User: How can a nanobody cover exposed aromatic and aliphatic side chains while also accommodating the acidic groups around them? That is the problem posed by this site on a TCTP domain-containing protein from Pentapetalae.

The target sequence is: MIVYEDIISGDELLSDSYRCDELFNGCLWEVEGKWVVKGGHIEVDIGANPSAEGGEDDEVVGDEEGIKVVDIVDNFRLQEQPAYDKKQFIAWVKRYIKNLTAKLEGHKADEFKKNVEAATKFLMSKLNDLQFFVGESMHDDGATVMAYYKDGATDPTFLYFAHGLKGVKH

The starting nanobody is: QVQLQESGGGLVQAGGSLRLSCVASGRLSESNRMVWFRQAPGKERKFVAAIRRESISYAESVKGRFTISRDNAKNTVHLQMNSLKPEDTAVYYCHSFRMVPPEMYWGKGTQVTVSS

The two are predicted to dock like this:
């Protein structure tokens, strides 16, 4: 099992147990989250109407807690941050690019710089839809994990700057 | 514990209009995503419209006919449905969620029936 740590803060942000799609030549990772019952990995059909169909029956998955959480947020203890406006987001991205480039080896820094403009434009196009998270330590300079809901989805989609992640073998 | 209650459903002729309301029993943050879903008998639940803060989205099948809006002072979300078609017939459900702290609420639904 590989855990992905923030190379700046050391916070655990993701693992290889989650399916990951690459965007912008691997500059962004797109990862699907799921609403789950805490203490299990049993997928709950959030699109069903639990309250209309007797929600207690839909919540019987072998655990009496019945608390629904988003798996990535709960597993990695992500901390929600206030939304950025356009100016704030651009300022954060510029500072993050500088800090991350300073930690990357030359060819990886070049790859990141090559693709980050396109990735940033994509994120700006969704800015009003994005929810923002930081790792458990709430490090001022660490990665921001972003999330939104695609049309028709009840499960969130998460976006990571891949070059800010370091795989650590467990 | 927040309860969601839909109202405003009923029987209407094709081409008509209805306005659905979803009232929360407690205060919801504007950070909560508020969603209308609908489900026809024997079919899967389908997304209709969503609102969170300034962000609004619609299913393609309702764009230009339906309008979602939010009245934070009354803890209410509305769905204005114009130019109704028989294929809009369904139980309409209000749903609210936010990831941190984790909150998820469903309403019991309101029946909308559009006669031809």
């Amino acid at each position: 099992m590989i855990v992905y740590e923030d190379i700046i803060s050391g916070d655990e942000l993701l693992s290889d147990s989650y399916r990951c799609d690459e965007l912008f030549n691997g500059c962004l990772w797109e990862v699907e989250g799921k609403w789950v019952v805490k203490g299990g990995h049993i997928e709950v059909d959030i699109g069903a109407n639990p309250s209309a169909e007797g929600g207690e029956d839909d919540e019987v998955v072998g655990d009496e807690e019945g608390i629904k959480v988003v798996d990535i947020v709960d597993n990695f203890r992500l901390q929600e941050q206030p939304a950025y406006d356009k100016k704030q987001f651009i300022a954060w991205v510029k500072r993050y690019i500088k800090n991350l480039t300073a930690k990357l080896e030359g060819h990886k820094a070049d790859e990141f710089k090559k693709n980050v403009e396109a990735a940033t434009k994509f994120l700006m196009s969704k800015l009003n839809d994005l929810q923002f998270f930081v790792g458990e330590s709430m490090h001022d300079d660490g990665a921001t994990v972003m999330a939104y809901y695609k049309d028709g989805a009840t499960d969130p989609t998460f976006l990571y700057f891949a070059h800010g992640l370091k795989g650590v073998k467990h | 514990q927040v309860q969601l209650q839909e109202s405003g459903g009923g029987l209407v002729q094709a081409g008509g209009s209805l306005r659905l309301s979803c009232v929360a029993s407690g205060r919801l943050s504007e950070s909560n995503r508020m969603v209308w879903f609908r489900q026809a008998p024997g079919k899967e639940r389908k997304f209709v419209a969503a609102i969170r803060r300034e962000s609004i989205s619609y299913a393609e099948s309702v764009k230009g006919r339906f309008t979602i809006s939010r009245d934070n002072a009354k803890n209410t979300v509305h769905l204005q449905m114009n130019s109704l078609k028989p294929e809009d017939t369904a139980v309409y459900y209000c749903h609210s969620f936010r990831m941190v702290p984790p909150e998820m609420y469903w309403g019991k639904g309101t029946q909308v029936t559009v006669s031809s």

Model: Nonpolar surface favors close packing, whereas a covered carboxylate needs a polar partner to replace the water it loses. All structures and binding outcomes here are computational estimates, and none has been measured. Numbering runs sequentially along each chain, with no antibody scheme.

At the start, the binder's CDR3 lies across target strands bearing Trp35, Val69, Val70 and Phe133. CDR2 meets the target's Asp129 and Gln131, while CDR1 and the framework touch the loop running from Tyr149 to Thr154. Each step is compared with the working design, the best one so far.

User: What happens with Glu54Gln and Ser57Arg together in CDR2?

Model: The modelled interface improves greatly, and this becomes the working design. Ser57 only grazes the target's Asp151, whereas the longer, positively charged arginine forms a salt bridge with it. Position 54 brushes the target's Asn128 both before and after. Removing a negative charge and adding a positive one plausibly suits this acidic edge, but the pose also shifts, and neither substitution can take the credit alone.

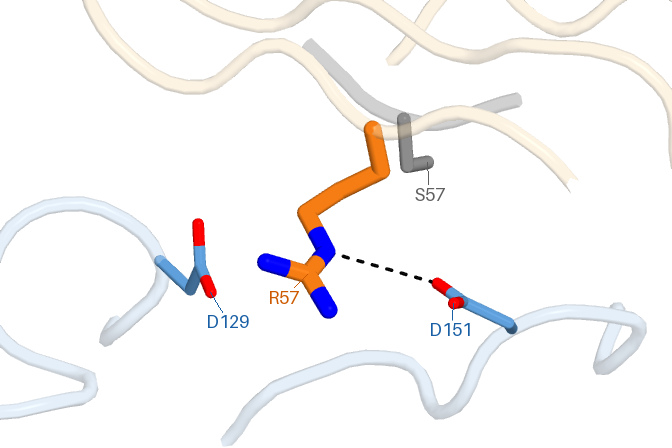
Ser57Arg near Asp129 and Asp151, with the old side chain gray, the new one orange and target residues blue. The close-ups each come from a single predicted structure, whose polar contacts are dashed; a bond that most other predictions lack is treated as absent in the text.

User: What about Met99Ser in CDR3?

Model: It is predicted to destabilize the complex severely, so methionine stays. Met99 nestles among the target's Val70, Gln131, Phe133, Tyr149 and Pro156. With serine, no reliable binding arrangement emerges. A short, polar side chain probably cannot fill the largely nonpolar space that flexible methionine occupies.

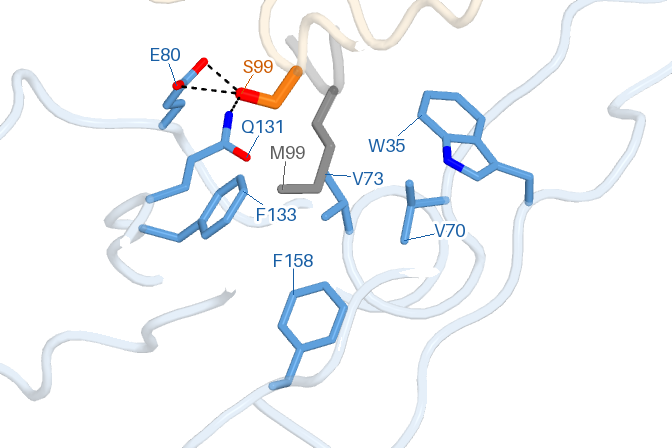
Met99Ser with target residues including Val70, Gln131 and Phe133.

User: Suppose Met99Asn is combined with Arg33Leu in CDR1.

Model: The modelled interface deteriorates sharply, and both are dropped. The pair removes Arg33, which rests against the target's Tyr149, along with the methionine, and the binder's placement becomes uncertain. Asparagine may share serine's shortcomings at position 99, but the effect of Arg33Leu cannot be separated out.

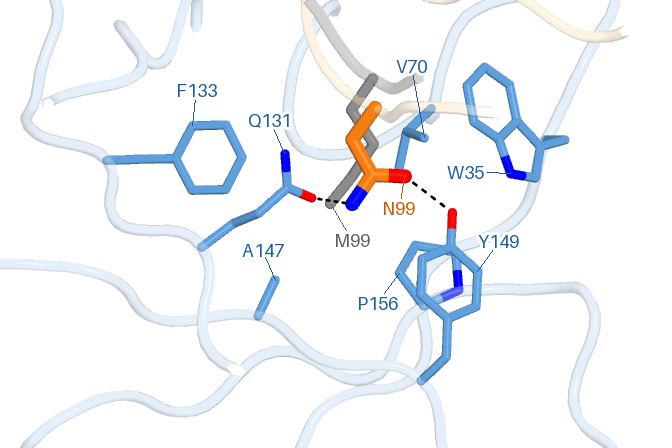
Met99Asn with target residues including Phe133, Tyr149 and Pro156.

User: How does Tyr58Phe in CDR2 fare?

Model: The modelled interface is essentially unchanged, and the working design keeps tyrosine. Either ring makes only glancing contact with the target's Asp151, which suggests that the hydroxyl contributes little.

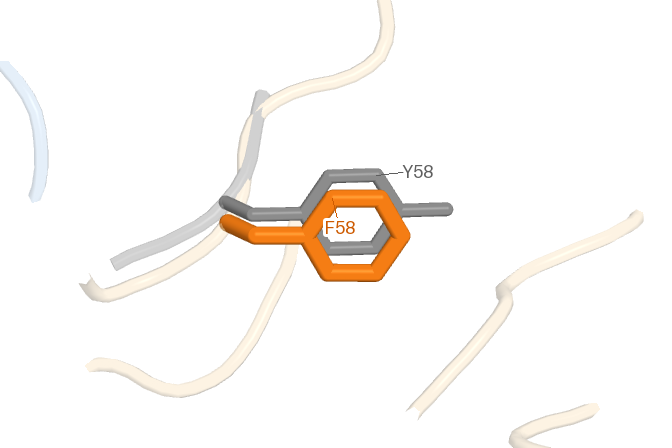
Tyr58Phe, with no target residue near enough to be drawn.

User: And Pro102Asn in CDR3?

Model: A large destabilization is predicted, so proline remains. Pro102 sits against the target's Trp35 and Val69, while the asparagine variant has no dependable pose. Proline offers a compact nonpolar surface and restricts the backbone, and losing either property could unsettle CDR3.

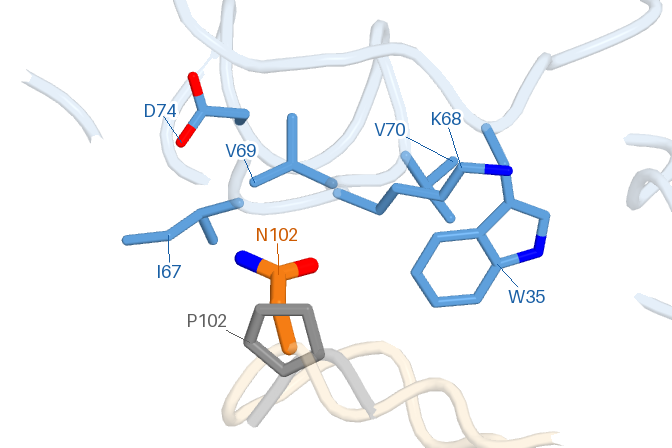
Pro102Asn with target residues including Trp35 and Val69.

User: What does Ser55Lys do in CDR2?

Model: It makes the modelled interface deteriorate greatly and is set aside. Ser55 lies against the target's Asp129, in a helix, and hydrogen-bonds to it. Lysine might seem a natural partner for aspartate, yet the binder can no longer be placed reliably. The long side chain probably cannot reproduce serine's close approach.

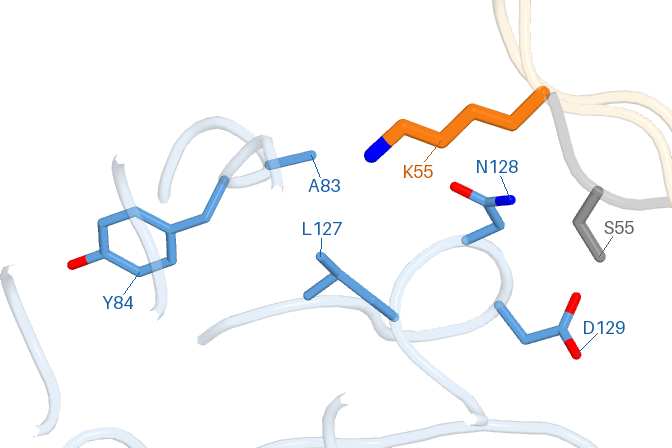
Ser55Lys with target residues including Asn128 and Asp129.

User: Then what about Ser55Asp?

Model: This is also predicted to destabilize the complex strongly, and serine is retained. No trustworthy pose remains to inspect, but aspartate would replace a hydrogen-bond donor with a negative charge beside the target's Asp129, so repulsion is a reasonable inference.

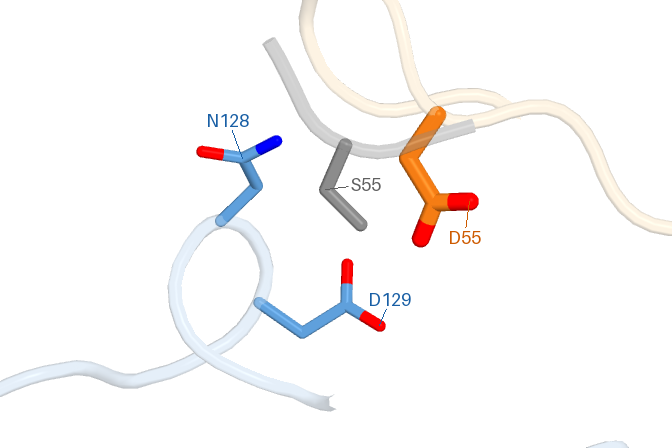
Ser55Asp beside the target's Asn128 and Asp129.

User: How do Arg57Tyr and Pro102Ile behave together?

Model: The modelled interface deteriorates drastically, and neither is carried forward. Tyrosine cannot supply arginine's salt bridge to the target's Asp151, and isoleucine replaces the proline ring lying against Trp35 and Val69. With the resulting pose unresolved, either substitution or both could be responsible.

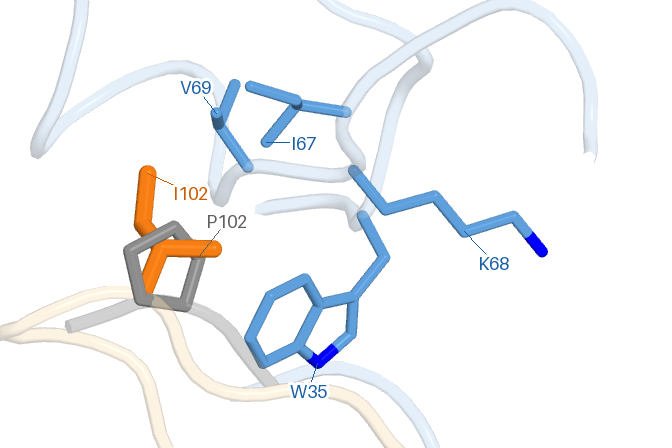
Pro102Ile with the target's Trp35, Ile67, Lys68 and Val69.

User: What is the effect of Phe97Leu in CDR3?

Model: It is predicted to stabilize the complex and joins the working design. Phe97 contacts the target's Trp35 and Thr154. Leucine keeps Trp35 and meets Tyr149, while the binder's Trp106 now settles against Thr154. A smaller side chain may let these surfaces fit together more comfortably.

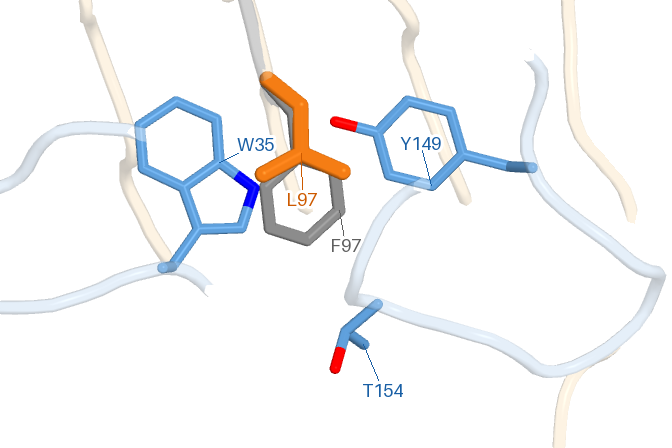
Phe97Leu among the target's Trp35, Tyr149 and Thr154.

User: Consider Arg52Lys with Ser55Ala, both in CDR2.

Model: The modelled interface deteriorates substantially, so the working design stands. Arg52 forms a salt bridge with the target's Glu80 and lies along Gln131, whereas lysine only hydrogen-bonds to Gln131. Alanine, lacking a hydroxyl, loses the bond to Asp129 and touches Asn128 instead. The binder's Arg57 gains a salt bridge to Asp129, which apparently does not make up for the combined losses.

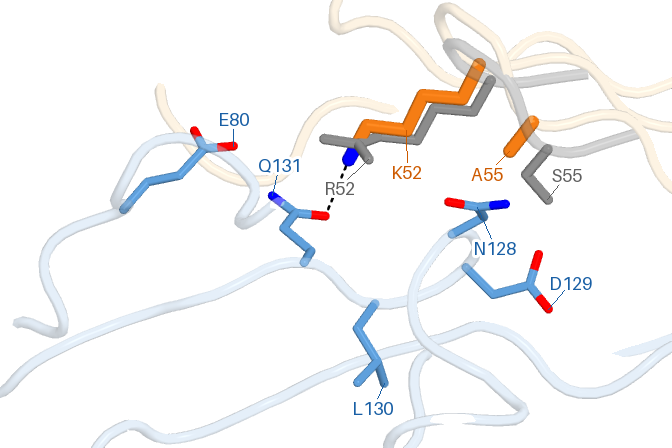
Arg52Lys and Ser55Ala with target residues including Glu80, Asp129 and Gln131.

User: And Arg52Gln with Tyr58Arg?

Model: The pair is predicted to destabilize the complex and is not kept. Gln52 gives up the salt bridge and merely skims the target's Asp129, Gln131 and Tyr149, while Arg58 finds no consistent partner. The pose shifts, letting the binder's Arg53 hydrogen-bond to the backbone of target Leu130 and its Leu97 reach Thr154. Looser packing at position 52 may contribute to the decline, though this step does not isolate it.

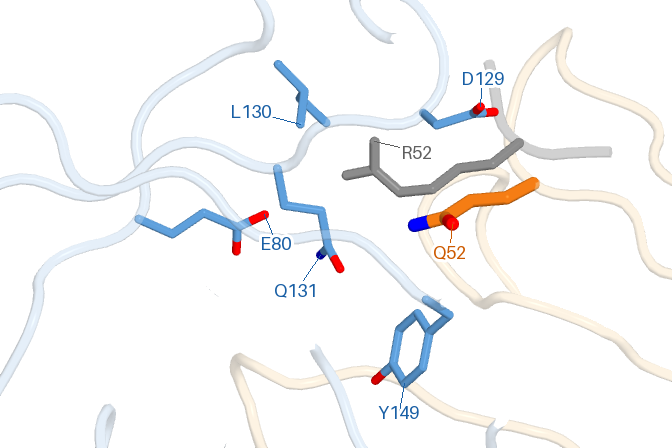
Arg52Gln with target residues including Glu80, Gln131 and Tyr149.

User: What follows from Val100Lys in CDR3?

Model: The modelled interface holds roughly steady, and valine stays. Val100 touches the target's Glu80. Lysine instead extends along Val73 and Leu78 and hydrogen-bonds to the Leu78 backbone, without forming a salt bridge to Glu80. The old and new contacts seem to be of similar worth.

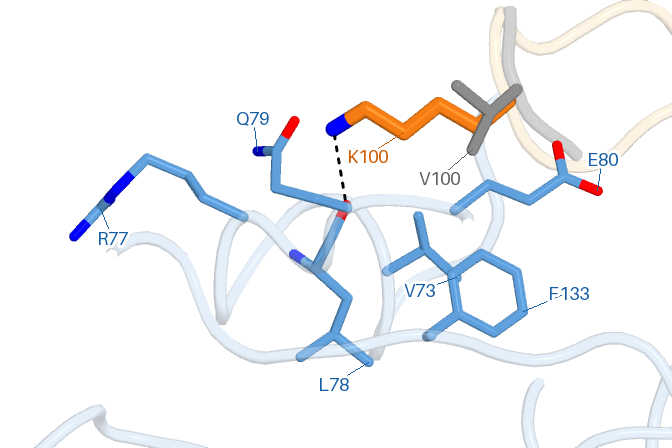
Val100Lys with target residues including Val73, Leu78 and Glu80.

User: How about Pro102Leu?

Model: Strong destabilization of the complex is predicted, and proline is kept. Its contacts with the target's Trp35 and Val69 give way to an ill-defined pose. Since nonpolar leucine fares badly as well as polar asparagine, proline's shape or backbone restraint probably matters more than hydrophobicity alone.

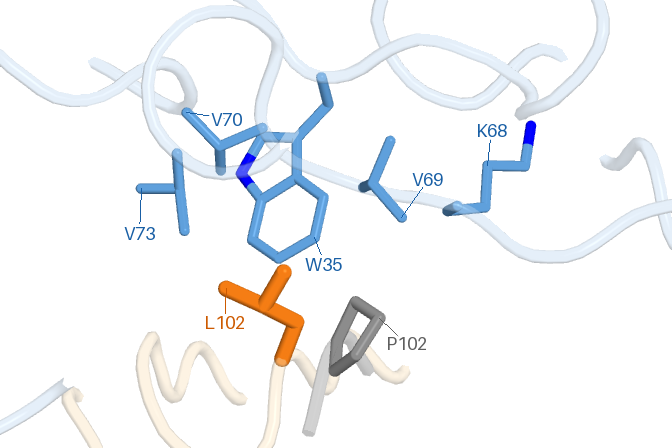
Pro102Leu with target residues including Trp35, Val69 and Val70.

User: What if Arg52Lys is paired with Met104Trp in CDR3?

Model: The modelled interface deteriorates greatly, and both are discarded. Lys52 again hydrogen-bonds to the target's Gln131 and misses Glu80. Trp104 meets the target's Trp35 and Lys68, as methionine does, but the binder's Ser55 loses its packing against Asp129 and Pro102 loses Trp35. The bulky indole may displace its neighbors, although lysine could also account for the decline.

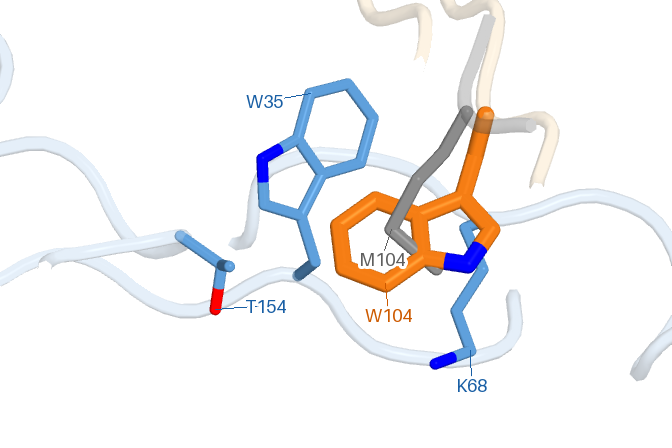
Met104Trp beside the target's Trp35, Lys68 and Thr154.

User: What does Leu97Glu do?

Model: The modelled interface improves, and glutamate enters the working design. It preserves leucine's contacts with the target's Trp35 and Tyr149 and adds a hydrogen bond to Tyr149. Its methylene groups can lie against aromatic rings while its carboxylate accepts the bond. That gain appears to outweigh the lost contacts between binder Phe47 and target Asp151, and between binder Pro102 and target Trp35.

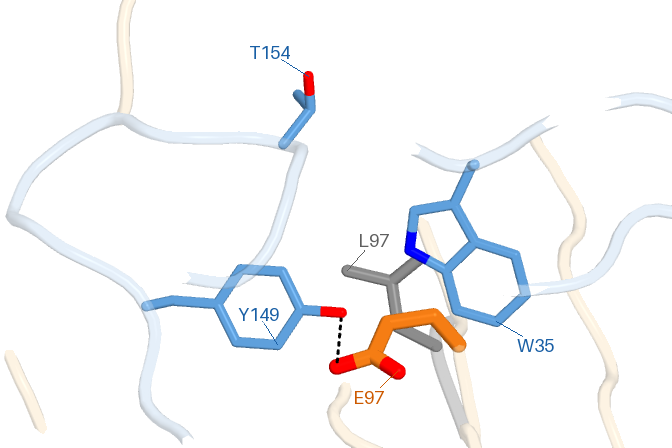
Leu97Glu among the target's Trp35, Tyr149 and Thr154.

User: And Arg52Tyr alone?

Model: It is predicted to leave the stability of the complex about the same, so arginine remains. Tyrosine forfeits the Glu80 salt bridge but lies against the target's Asp129 and Gln131, and the binder's Ser55 gains contact with Asn128. The salt bridge therefore looks replaceable, perhaps because a broad, flat side chain can compensate through packing.

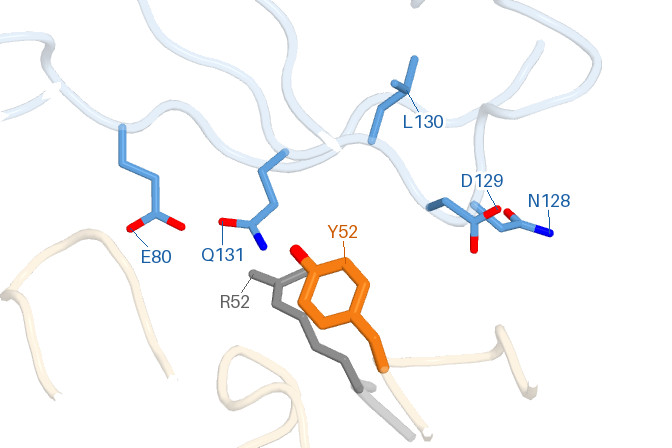
Arg52Tyr with target residues including Glu80, Asp129 and Gln131.

User: What about Val100Ile together with Pro102Asn?

Model: The modelled interface deteriorates heavily, and neither is adopted. Isoleucine keeps valine's current contacts with the target's Glu80 and Phe133 and adds Val73 and Gln79, while Asn102 still touches Val69. The binder's Arg98 takes over the Glu80 salt bridge from Arg52, and Met99 reaches the target's Trp35. These contacts do not explain the decline, but the earlier result for Pro102Asn alone makes the loss of proline the likelier cause.

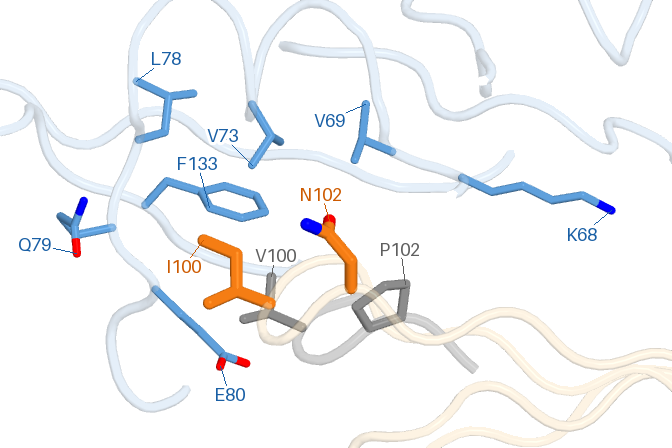
Val100Ile and Pro102Asn with target residues including Val69, Val73, Glu80 and Phe133.

User: How does Ser55Ile turn out?

Model: It is predicted to destabilize the complex, so serine stays. Isoleucine rests against the target's Asn128 but cannot hydrogen-bond to Asp129, and the binder's Met99 loses contact with Tyr149. Together with the other replacements here, this suggests a need for a small, neutral hydrogen-bond donor.

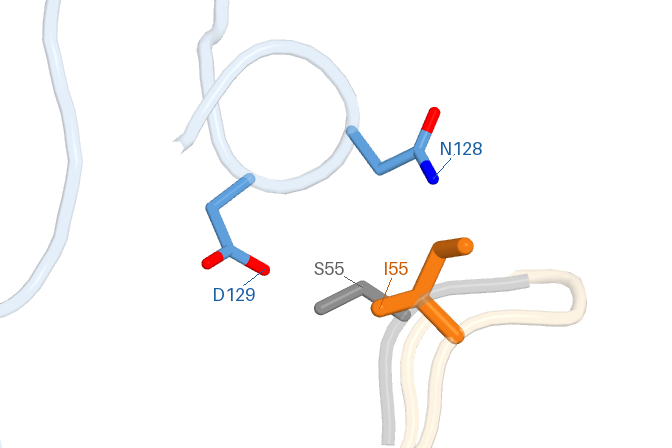
Ser55Ile beside the target's Asn128 and Asp129.

User: Which design comes out best overall?

Model: It is the working design carrying Glu54Gln, Ser57Arg and Phe97Glu, the last reached by way of leucine. Its modelled interface is greatly improved over the start and is predicted with confidence.

Its sequence is: QVQLQESGGGLVQAGGSLRLSCVASGRLSESNRMVWFRQAPGKERKFVAAIRRQSIRYAESVKGRFTISRDNAKNTVHLQMNSLKPEDTAVYYCHSERMVPPEMYWGKGTQVTVSS

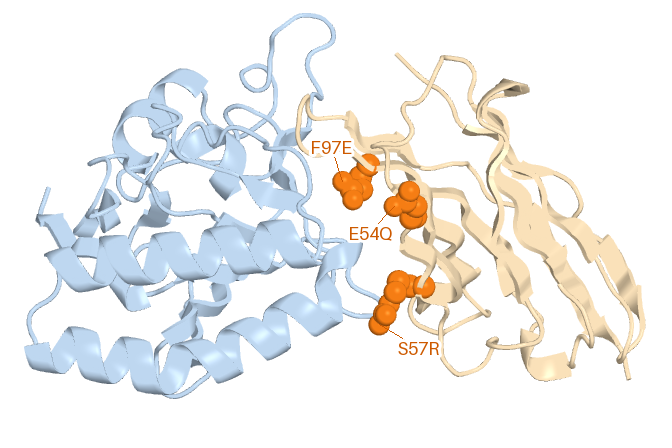
The whole final complex, with the target pale blue, the binder pale orange and side chains that differ from the start as orange spheres.

User: So what does this target want from a binder?

Model: The predictions favor a closely fitted CDR3, with flexible, nonpolar Met99 against the target's Val70, Phe133, Tyr149 and Pro156, and rigid Pro102 against Val69. At binder position 97, they prefer glutamate, which combines packing with a hydrogen bond to the target's Tyr149, to leucine or phenylalanine. Met104 covers the target's Trp35 and Lys68, and position 100 tolerates either valine or lysine.

Along the acidic edge, they favor small Ser55 donating a hydrogen bond to the target's Asp129. They also favor Arg57, introduced together with Gln54, which in the final model forms salt bridges with both Asp129 and Asp151. Binder position 52 accepts arginine or tyrosine against the target's Gln131, and position 58 can do without its hydroxyl.

The predictions argue against short polar residues at 99, replacing Pro102, and charged or bulky residues at 55. Lysine or glutamine at 52 and tryptophan at 104 also warrant caution, though they appear only in paired substitutions.